Reading changes at a nanobody interface with a DUF600 protein

The starting design is a nanobody (VHH) modelled against a DUF600 family protein from Gammaproteobacteria, with all three of its CDR loops gathered around one target helix.

Target sequence: MTVDEIYLSIAQNMVSNLPENWLSAHIKAEIEGEDALGIKGGYKTENTEFQSFKLRNFDRKIFNDFESLHKITTEDSENKWNRAKFTLEPTGKFKMDFEWDQELADEVERLNNE

Starting binder: QVQLQESGGGLVQPGGSLRLSCAASGDISRILIMGWYRQSPGKQRELVATITVLGNTKHVYSVKGRFTISRENAKNAWYLQMNSLKPEDTGVYYCHAEHIGEPSSWGQGTQVTVSS

Predicted structure:
């Protein structure tokens, strides 16, 4: 899959789990270990403040999507990330933000050495 | 670009039924949400129903139980089955597609008239 196909897959999963009249939504991923990926996210509507997604209602491929994204985006680069935020608007506008969190990396390394 | 073409509109008596069809062609690979909107004269276009690529459907309250949106996975098409039609359902019906990272696509509209 290409990066663009992965973004589409993430967005398709998100919109299937959004209520009517949503205004903005995001999914956050964090690398919590070698085979451990944490996913969370939420949205706002006209009538409500931030609401969390019920991740049990997502198609499970969301985990494979972020795993594939990490592999593709880091395979040939010194640039790396252990946090990602995918933001989506009702118009289809989106943004993917990557971040390296050194405290998270240190904690993962500490846990791996226990 | 995606091109959308509606069909199936017409004149029907109250209590009657119509089935609208939307055919999508062109670069359909970026579609997130497919839907139907309607517009009465002098009013703004309003949502009627949506269906996502993964099959989740939503219907506005005024049409719940009477209208059903559906899609055919193999044909790049979605439909609006309209039963128990009322005069207030009269308007131009537009099919609509939301895309990731691109402006949405609209059909040209099909007239639905519910009149005794």
């Amino acid at each position: 899959m290409t990066v663009d196909e992965i973004y589409l897959s993430i967005a398709q999963n998100m919109v299937s789990n959004l209520p009517e009249n949503w205004l903005s939504a995001h999914i956050k991923a964090e690398i919590e270990g070698e085979d451990a990926l944490g996913i969370k996210g939420g949205y706002k509507t006209e009538n409500t403040e931030f609401q969390s997604f019920k991740l049990r209602n997502f198609d499970r491929k969301i985990f494979n999507d972020f795993e594939s994204l990490h592999k593709i985006t880091t395979e040939d680069s010194e640039n790396k990330w252990n946090r990602a935020k995918f933001t989506l608007e009702p118009t289809g506008k989106f943004k993917m933000d990557f971040e390296w969190d050194q405290e998270l990396a240190d904690e993962v390394e500490r846990l791996n050495n226990e | 670009q995606v091109q959308l073409q509606e069909s199936g509109g017409g004149l029907v008596q109250p209590g009657g039924s119509l089935r609208l069809s939307c055919a999508a062609s062109g670069d359909i690979s970026r579609i997130l949400i497919m839907g139907w909107y309607r517009q009465s004269p002098g009013k703004q276009r309003e949502l009627v129903a949506t269906i996502t690529v993964l099959g989740n459907t939503k219907h506005v309250y005024s049409v719940k139980g009477r209208f059903t949106i559906s899609r055919e996975n193999a044909k790049n098409a979605w439909y609006l089955q309209m039963n128990s039609l009322k005069p207030e359902d009269t308007g131009v019906y537009y099919c609509h597609a939301e895309h990731i990272g691109e402006p949405s696509s609209w059909g040209q509209g099909t007239q639905v008239t519910v009149s005794s």

Residues are numbered sequentially along each chain, not by an antibody scheme. In the binder's CDR1, the backbone of I31 hydrogen bonds to target Q12, while L32 and I33 cover target A11, Q12 and V15. CDR2 lies along target Q12 to S16 and reaches the loop bearing E20. In CDR3, I100 rests against target Y7, L8 and F94, and G101 forms a backbone hydrogen bond with target G92.

All structures and outcomes here are computed, not measured. Each mutant is built on and compared with the reference, the best design up to that point.

Problem. Is I100L predicted to weaken or strengthen the binder's association with the target?

Solution. The prediction is that it strengthens it. Leucine keeps isoleucine's contacts with target Y7, L8 and F94 and adds A11. Branching one carbon farther from the backbone probably fits this hydrophobic patch between helix and strand better. I100L joins the reference.

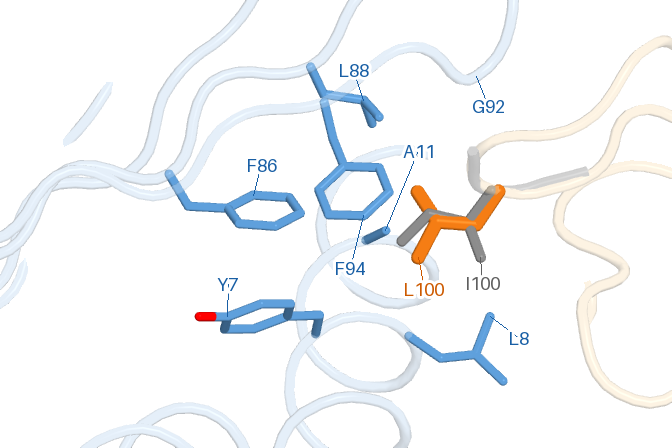
I100L near target Y7, L8, A11 and F94, with the old side chain gray, the new one orange and target residues blue. The close-ups each come from a single predicted structure, whose polar contacts are dashed; the text follows the consensus of the predictions, so the two can differ.

Problem. Claim: the I33V/T52S mutant and the reference are predicted to bind about equally. True or false?

Solution. False; the mutant is predicted to bind worse. Valine still touches target V15, and serine keeps threonine's hydrogen bond to S16, but position 52 loses contact with V15. Each change removes a methyl group, which may thin the packing, though their effects cannot be separated.

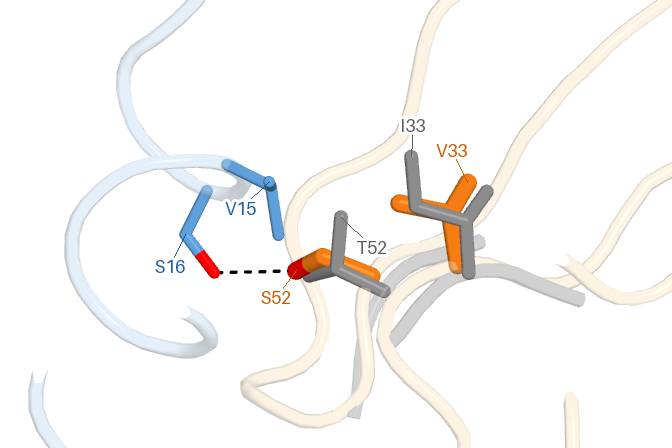
I33V/T52S beside target V15 and S16.

Problem. Say whether I33K hurts or helps predicted binding.

Solution. It helps, in the model. Position 33 trades contact with target V15 for a salt bridge to E20, and lysine's reach to that acidic loop residue likely explains the gain. Binder N56 also gains a hydrogen bond to the S16 backbone, while binder K58 leaves target P19. I33K is carried forward.

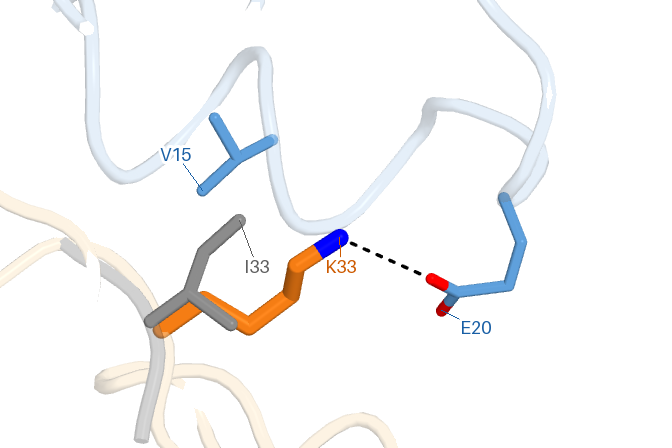
I33K with target V15 and E20.

Problem. Tell me if L54K compromises predicted binding.

Solution. Yes, modelled binding is compromised. Leucine in CDR2 lies across target Q12, N13 and S16. Lysine forms a salt bridge with D59 but gives up N13. An exposed charge pair may be worth less than leucine's fit against the helix.

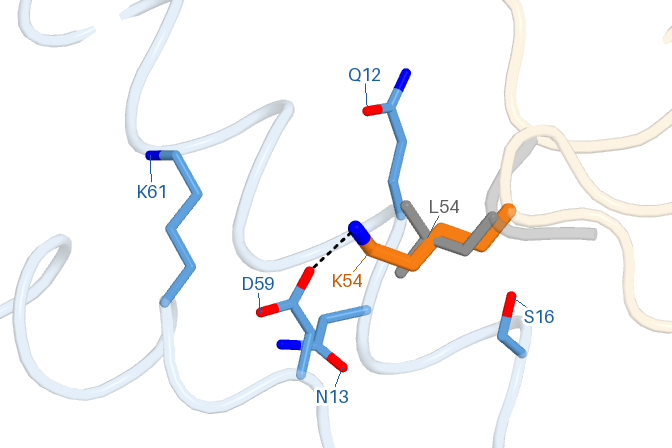
L54K among target Q12, N13, S16 and D59.

Problem. Could L32H/T50M cost the binder some of its predicted grip?

Solution. Yes, the predicted grip loosens greatly, and the model cannot place the binder reliably. In the reference, L32 covers target A11, Q12 and V15, and T50 hydrogen bonds to E20. Histidine brings polarity to a largely nonpolar spot, and methionine has no hydroxyl to offer E20. Either could be responsible.

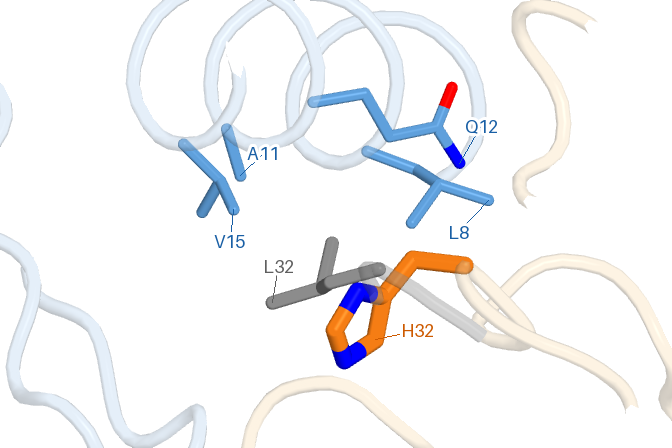
L32H near target A11, Q12 and V15.

Problem. Should I prioritize L54I/K58R when choosing which binders to make?

Solution. No, predicted binding falls sharply. Isoleucine touches the same target residues as leucine: Q12, N13 and S16. Arginine keeps lysine's hydrogen bond to the target L18 backbone but shifts its packing from E20 to P19. These modest differences do not explain so large a drop.

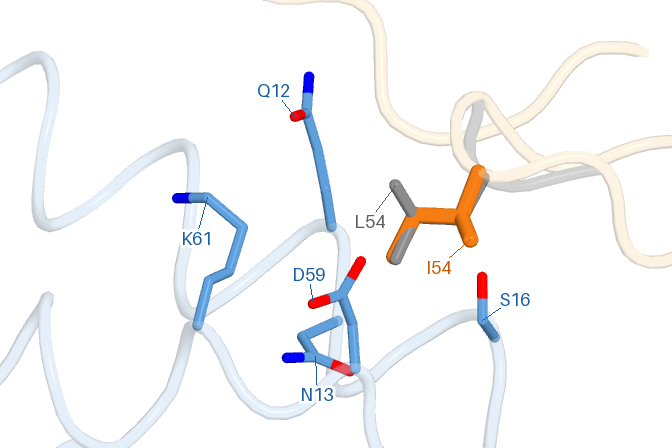
L54I beside target Q12, N13 and S16.

Problem. Does N56K weaken or strengthen the modelled association?

Solution. It does neither, by prediction. Like asparagine, lysine touches target S16 and hydrogen bonds to its backbone. The added charge finds no new partner, and the reference keeps N56.

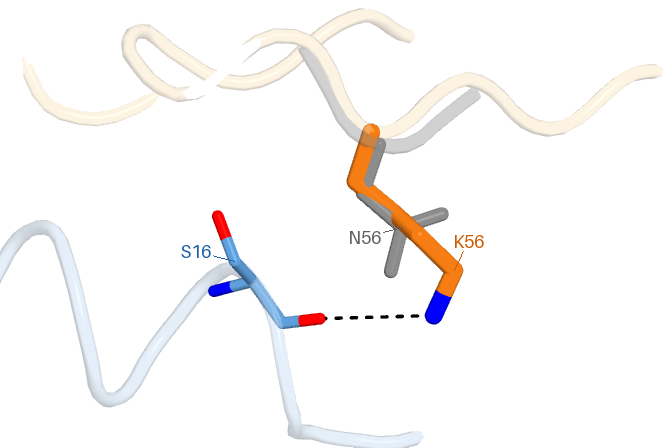
N56K next to target S16.

Problem. Claim: T52H leaves predicted binding about equal to the reference. True or false?

Solution. False; it is predicted to bind far worse. Histidine still touches target V15 and S16, but its hydrogen bond goes to the V15 backbone instead of S16. Binder L54 also loses contact with Q12 and S16, suggesting that the bulky ring pushes this part of CDR2 off the helix.

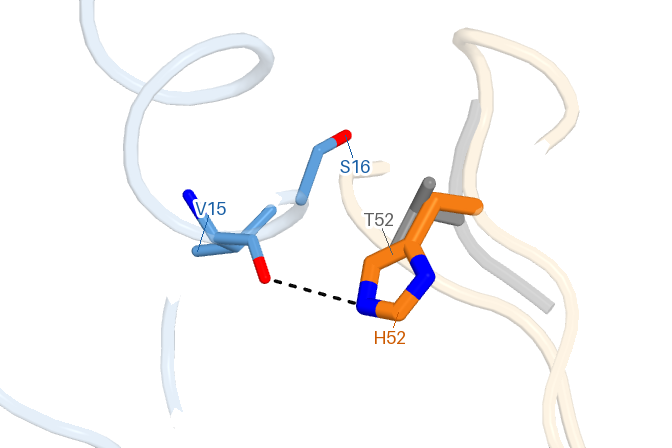
T52H with target V15 and S16.

Problem. Say whether L32G hurts or helps computed binding.

Solution. It hurts the prediction badly, leaving no dependable binding arrangement. Glycine removes the side chain that covers target A11, Q12 and V15, and may also make CDR1 more flexible. This single change suggests that L32 anchors the interface.

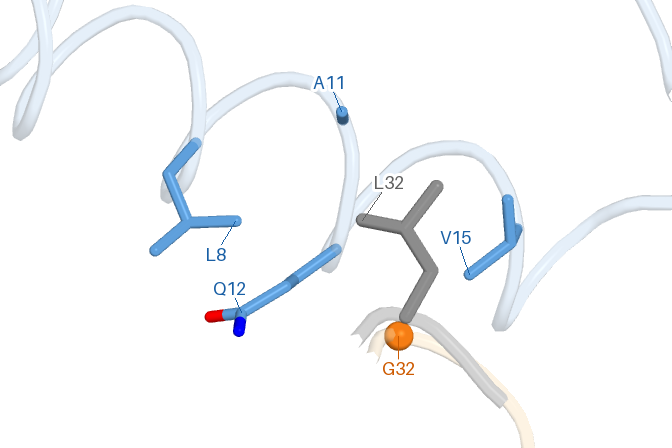
L32G laid onto the reference pose, near target A11, Q12 and V15.

Problem. Tell me if T52A/L100M compromises modelled binding.

Solution. Yes, predicted binding is severely compromised. Alanine still touches target S16 but loses threonine's hydrogen bond to it and the contact with V15. Methionine keeps Y7, L8 and F94 but misses A11. Binder K33 gains contact with V15, yet two sites lose interactions together, so neither change can be blamed alone.

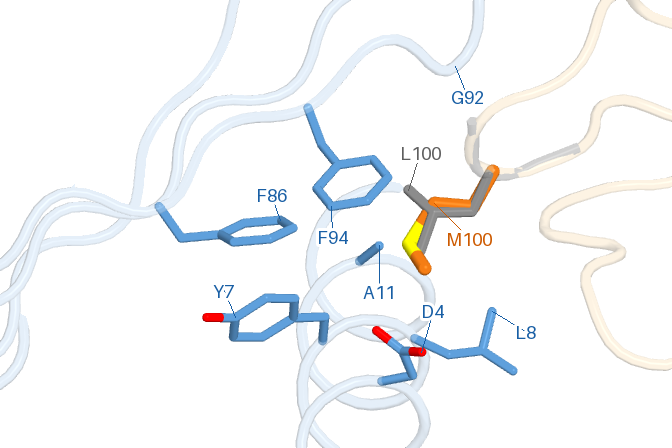
L100M near target Y7, L8, A11 and F94.

Problem. Could R30G/L100F cost the binder some of its modelled grip?

Solution. Yes, the predicted grip loosens considerably. R30 only grazes target D4, L8 and F94, and glycine grazes just L8. Phenylalanine keeps leucine's partners and adds F86 and L88, but binder I31 loses its backbone hydrogen bond to Q12. The larger ring or the more flexible CDR1 may disturb how the binder sits, despite the added contacts.

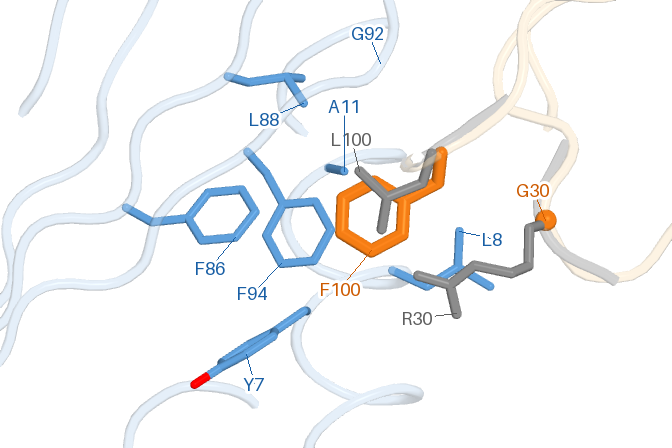
R30G/L100F with target Y7, L8, A11, F86, L88 and F94.

Problem. Should I prioritize S29F when choosing which binders to make?

Solution. There is no particular reason to; predicted binding is about unchanged. Serine and phenylalanine both only brush target L8, so the ring apparently finds little to rest against. The reference keeps S29.

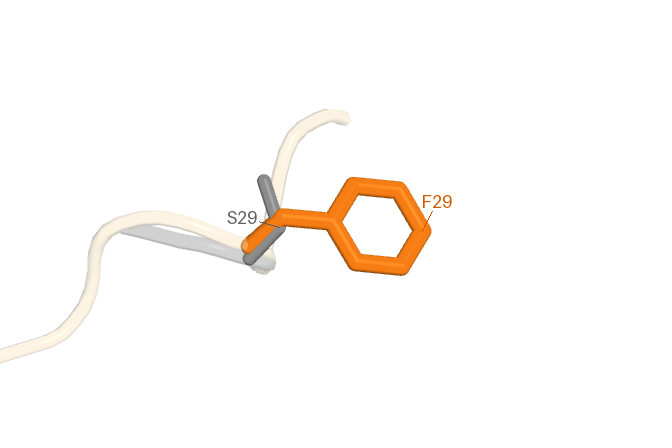
S29F, with no target residue close enough to be drawn.

Problem. Is V53A expected to weaken or strengthen the association?

Solution. Neither; predicted binding stays about the same. Alanine touches target Q12 as valine does, and binder K33 picks up V15. Valine's extra methyl groups seem to contribute little, but with no clear gain the reference retains V53.

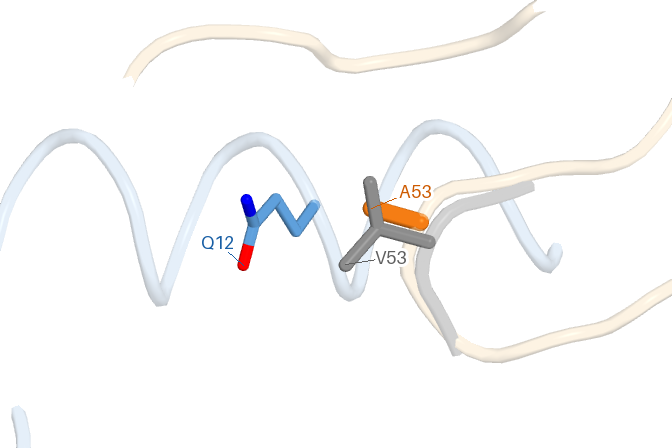
V53A beside target Q12.

Problem. Claim: the L100W mutant and the reference have about equal predicted binding. True or false?

Solution. False; the mutant is predicted to bind much worse. Tryptophan touches target Y7, L8, A11 and F94 as leucine does, and binder R30 gains a salt bridge with D4. However, binder G101 loses its backbone hydrogen bond with target G92. The large ring probably props CDR3 away from that strand.

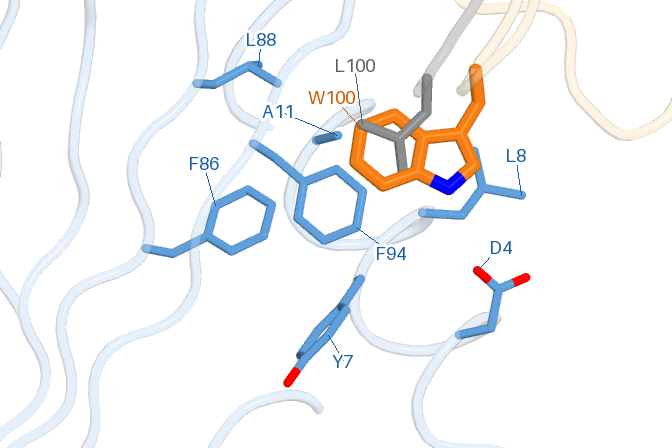
L100W among target D4, Y7, L8, A11 and F94.

Problem. Say whether L54H hurts or helps predicted binding.

Solution. It hurts, according to the model. Histidine meets the same target residues, Q12, N13 and S16, so the contacts do not explain the loss. A flat, polar ring may simply fit this surface less well than leucine.

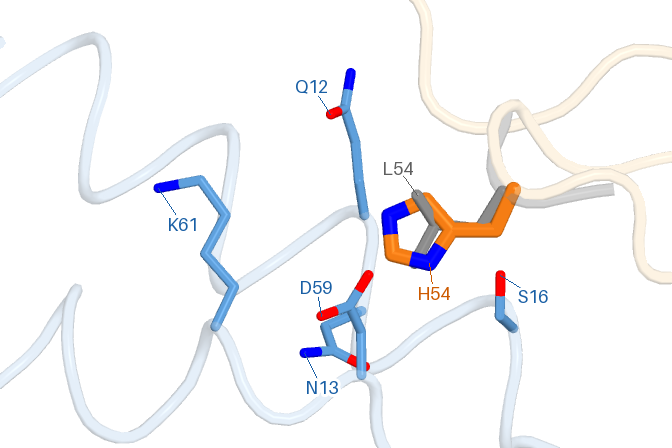
L54H near target Q12, N13 and S16.

Problem. Tell me if V53A/L54S compromises computed binding.

Solution. Yes, predicted binding suffers heavily. Alanine keeps target Q12. Serine hydrogen bonds to S16 but gives up leucine's packing along the helix, and binder N56 no longer rests on S16. Since V53A alone makes little difference, L54S is the likely cause, although it is seen only in this pairing.

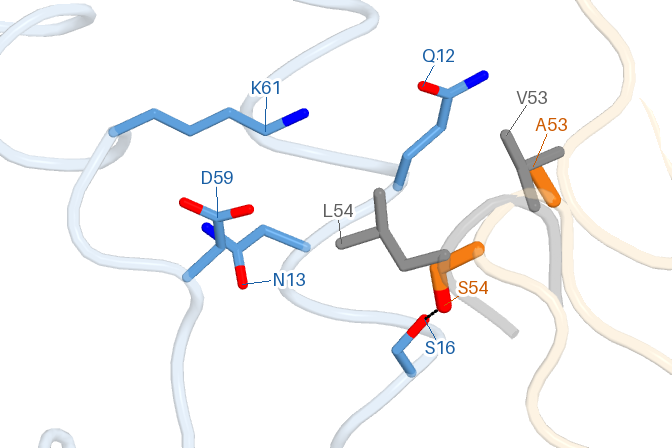
V53A/L54S with target Q12, N13 and S16.

Problem. Could L32K cost the binder some of its expected grip?

Solution. Yes, the predicted grip loosens drastically, and no trustworthy pose emerges. Lysine would put a charge where leucine covers target A11, Q12 and V15. Together with the glycine and histidine mutants, this suggests that the site needs a nonpolar side chain of some size.

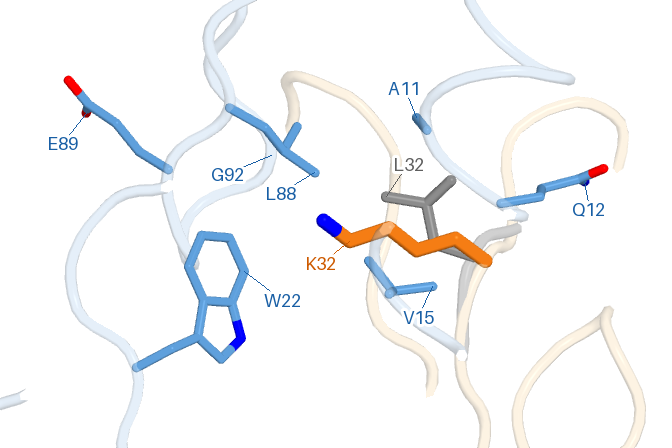
L32K laid onto the reference pose, near target A11, Q12 and V15.

Problem. Should I prioritize I31F/K58N when choosing which binders to make?

Solution. Yes, predicted binding rises. Position 31 keeps its backbone hydrogen bond to target Q12. Asparagine at 58 stays against E20 and hydrogen bonds to it, replacing lysine's bond to the L18 backbone. Binder S29 gains a backbone hydrogen bond to Q12, R30 settles against L8 and K33 touches V15, while L54 leaves Q12. Better seating of CDR1, the new E20 bond or both may account for the gain. Both changes join the reference.

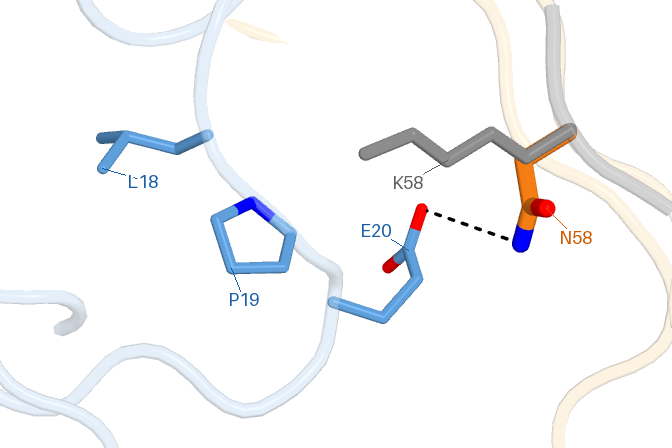
K58N beside target L18, P19 and E20.

The best design overall carries I31F/I33K/K58N/L100L's parent change I100L, that is, I31F/I33K/K58N/I100L relative to the start. It is predicted to bind far better than the starting design, with a confidently modelled interface.

Final binder: QVQLQESGGGLVQPGGSLRLSCAASGDISRFLKMGWYRQSPGKQRELVATITVLGNTNHVYSVKGRFTISRENAKNAWYLQMNSLKPEDTGVYYCHAEHLGEPSSWGQGTQVTVSS

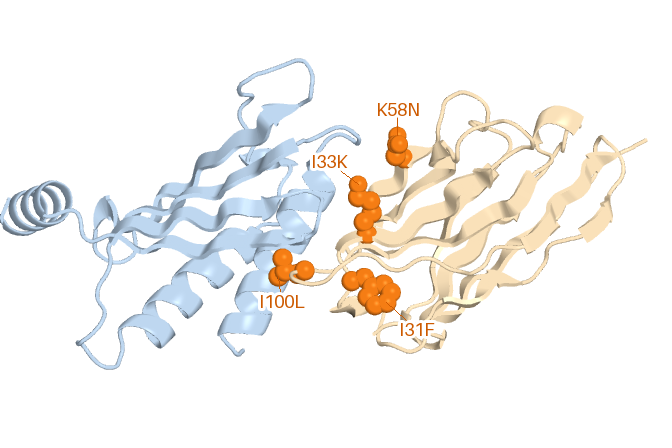
The final complex, with the target pale blue, the binder pale orange and side chains that differ from the start as orange spheres.

The predictions favor a binder that fits the target helix closely, with leucine at three binder positions. L32 covers A11, Q12 and V15, L54 lies on N13 and S16, and L100 fills the patch of Y7, L8, A11 and F94. Threonine suits binder position 52, offering a hydroxyl to S16 and nonpolar contact to V15. Target E20 favors charged and polar partners: K33 for a salt bridge, and T50 and N58 for hydrogen bonds, though N58 appears only alongside F31. The backbone hydrogen bonds from CDR1 to target Q12 and from G101 to target G92 look worth preserving.

Binder positions 29, 53 and 56 tolerate the changes tried. The predictions argue against glycine or charge at 32, large rings at 52 or 100, and polar replacements at 54, even when these bring a new salt bridge or hydrogen bond.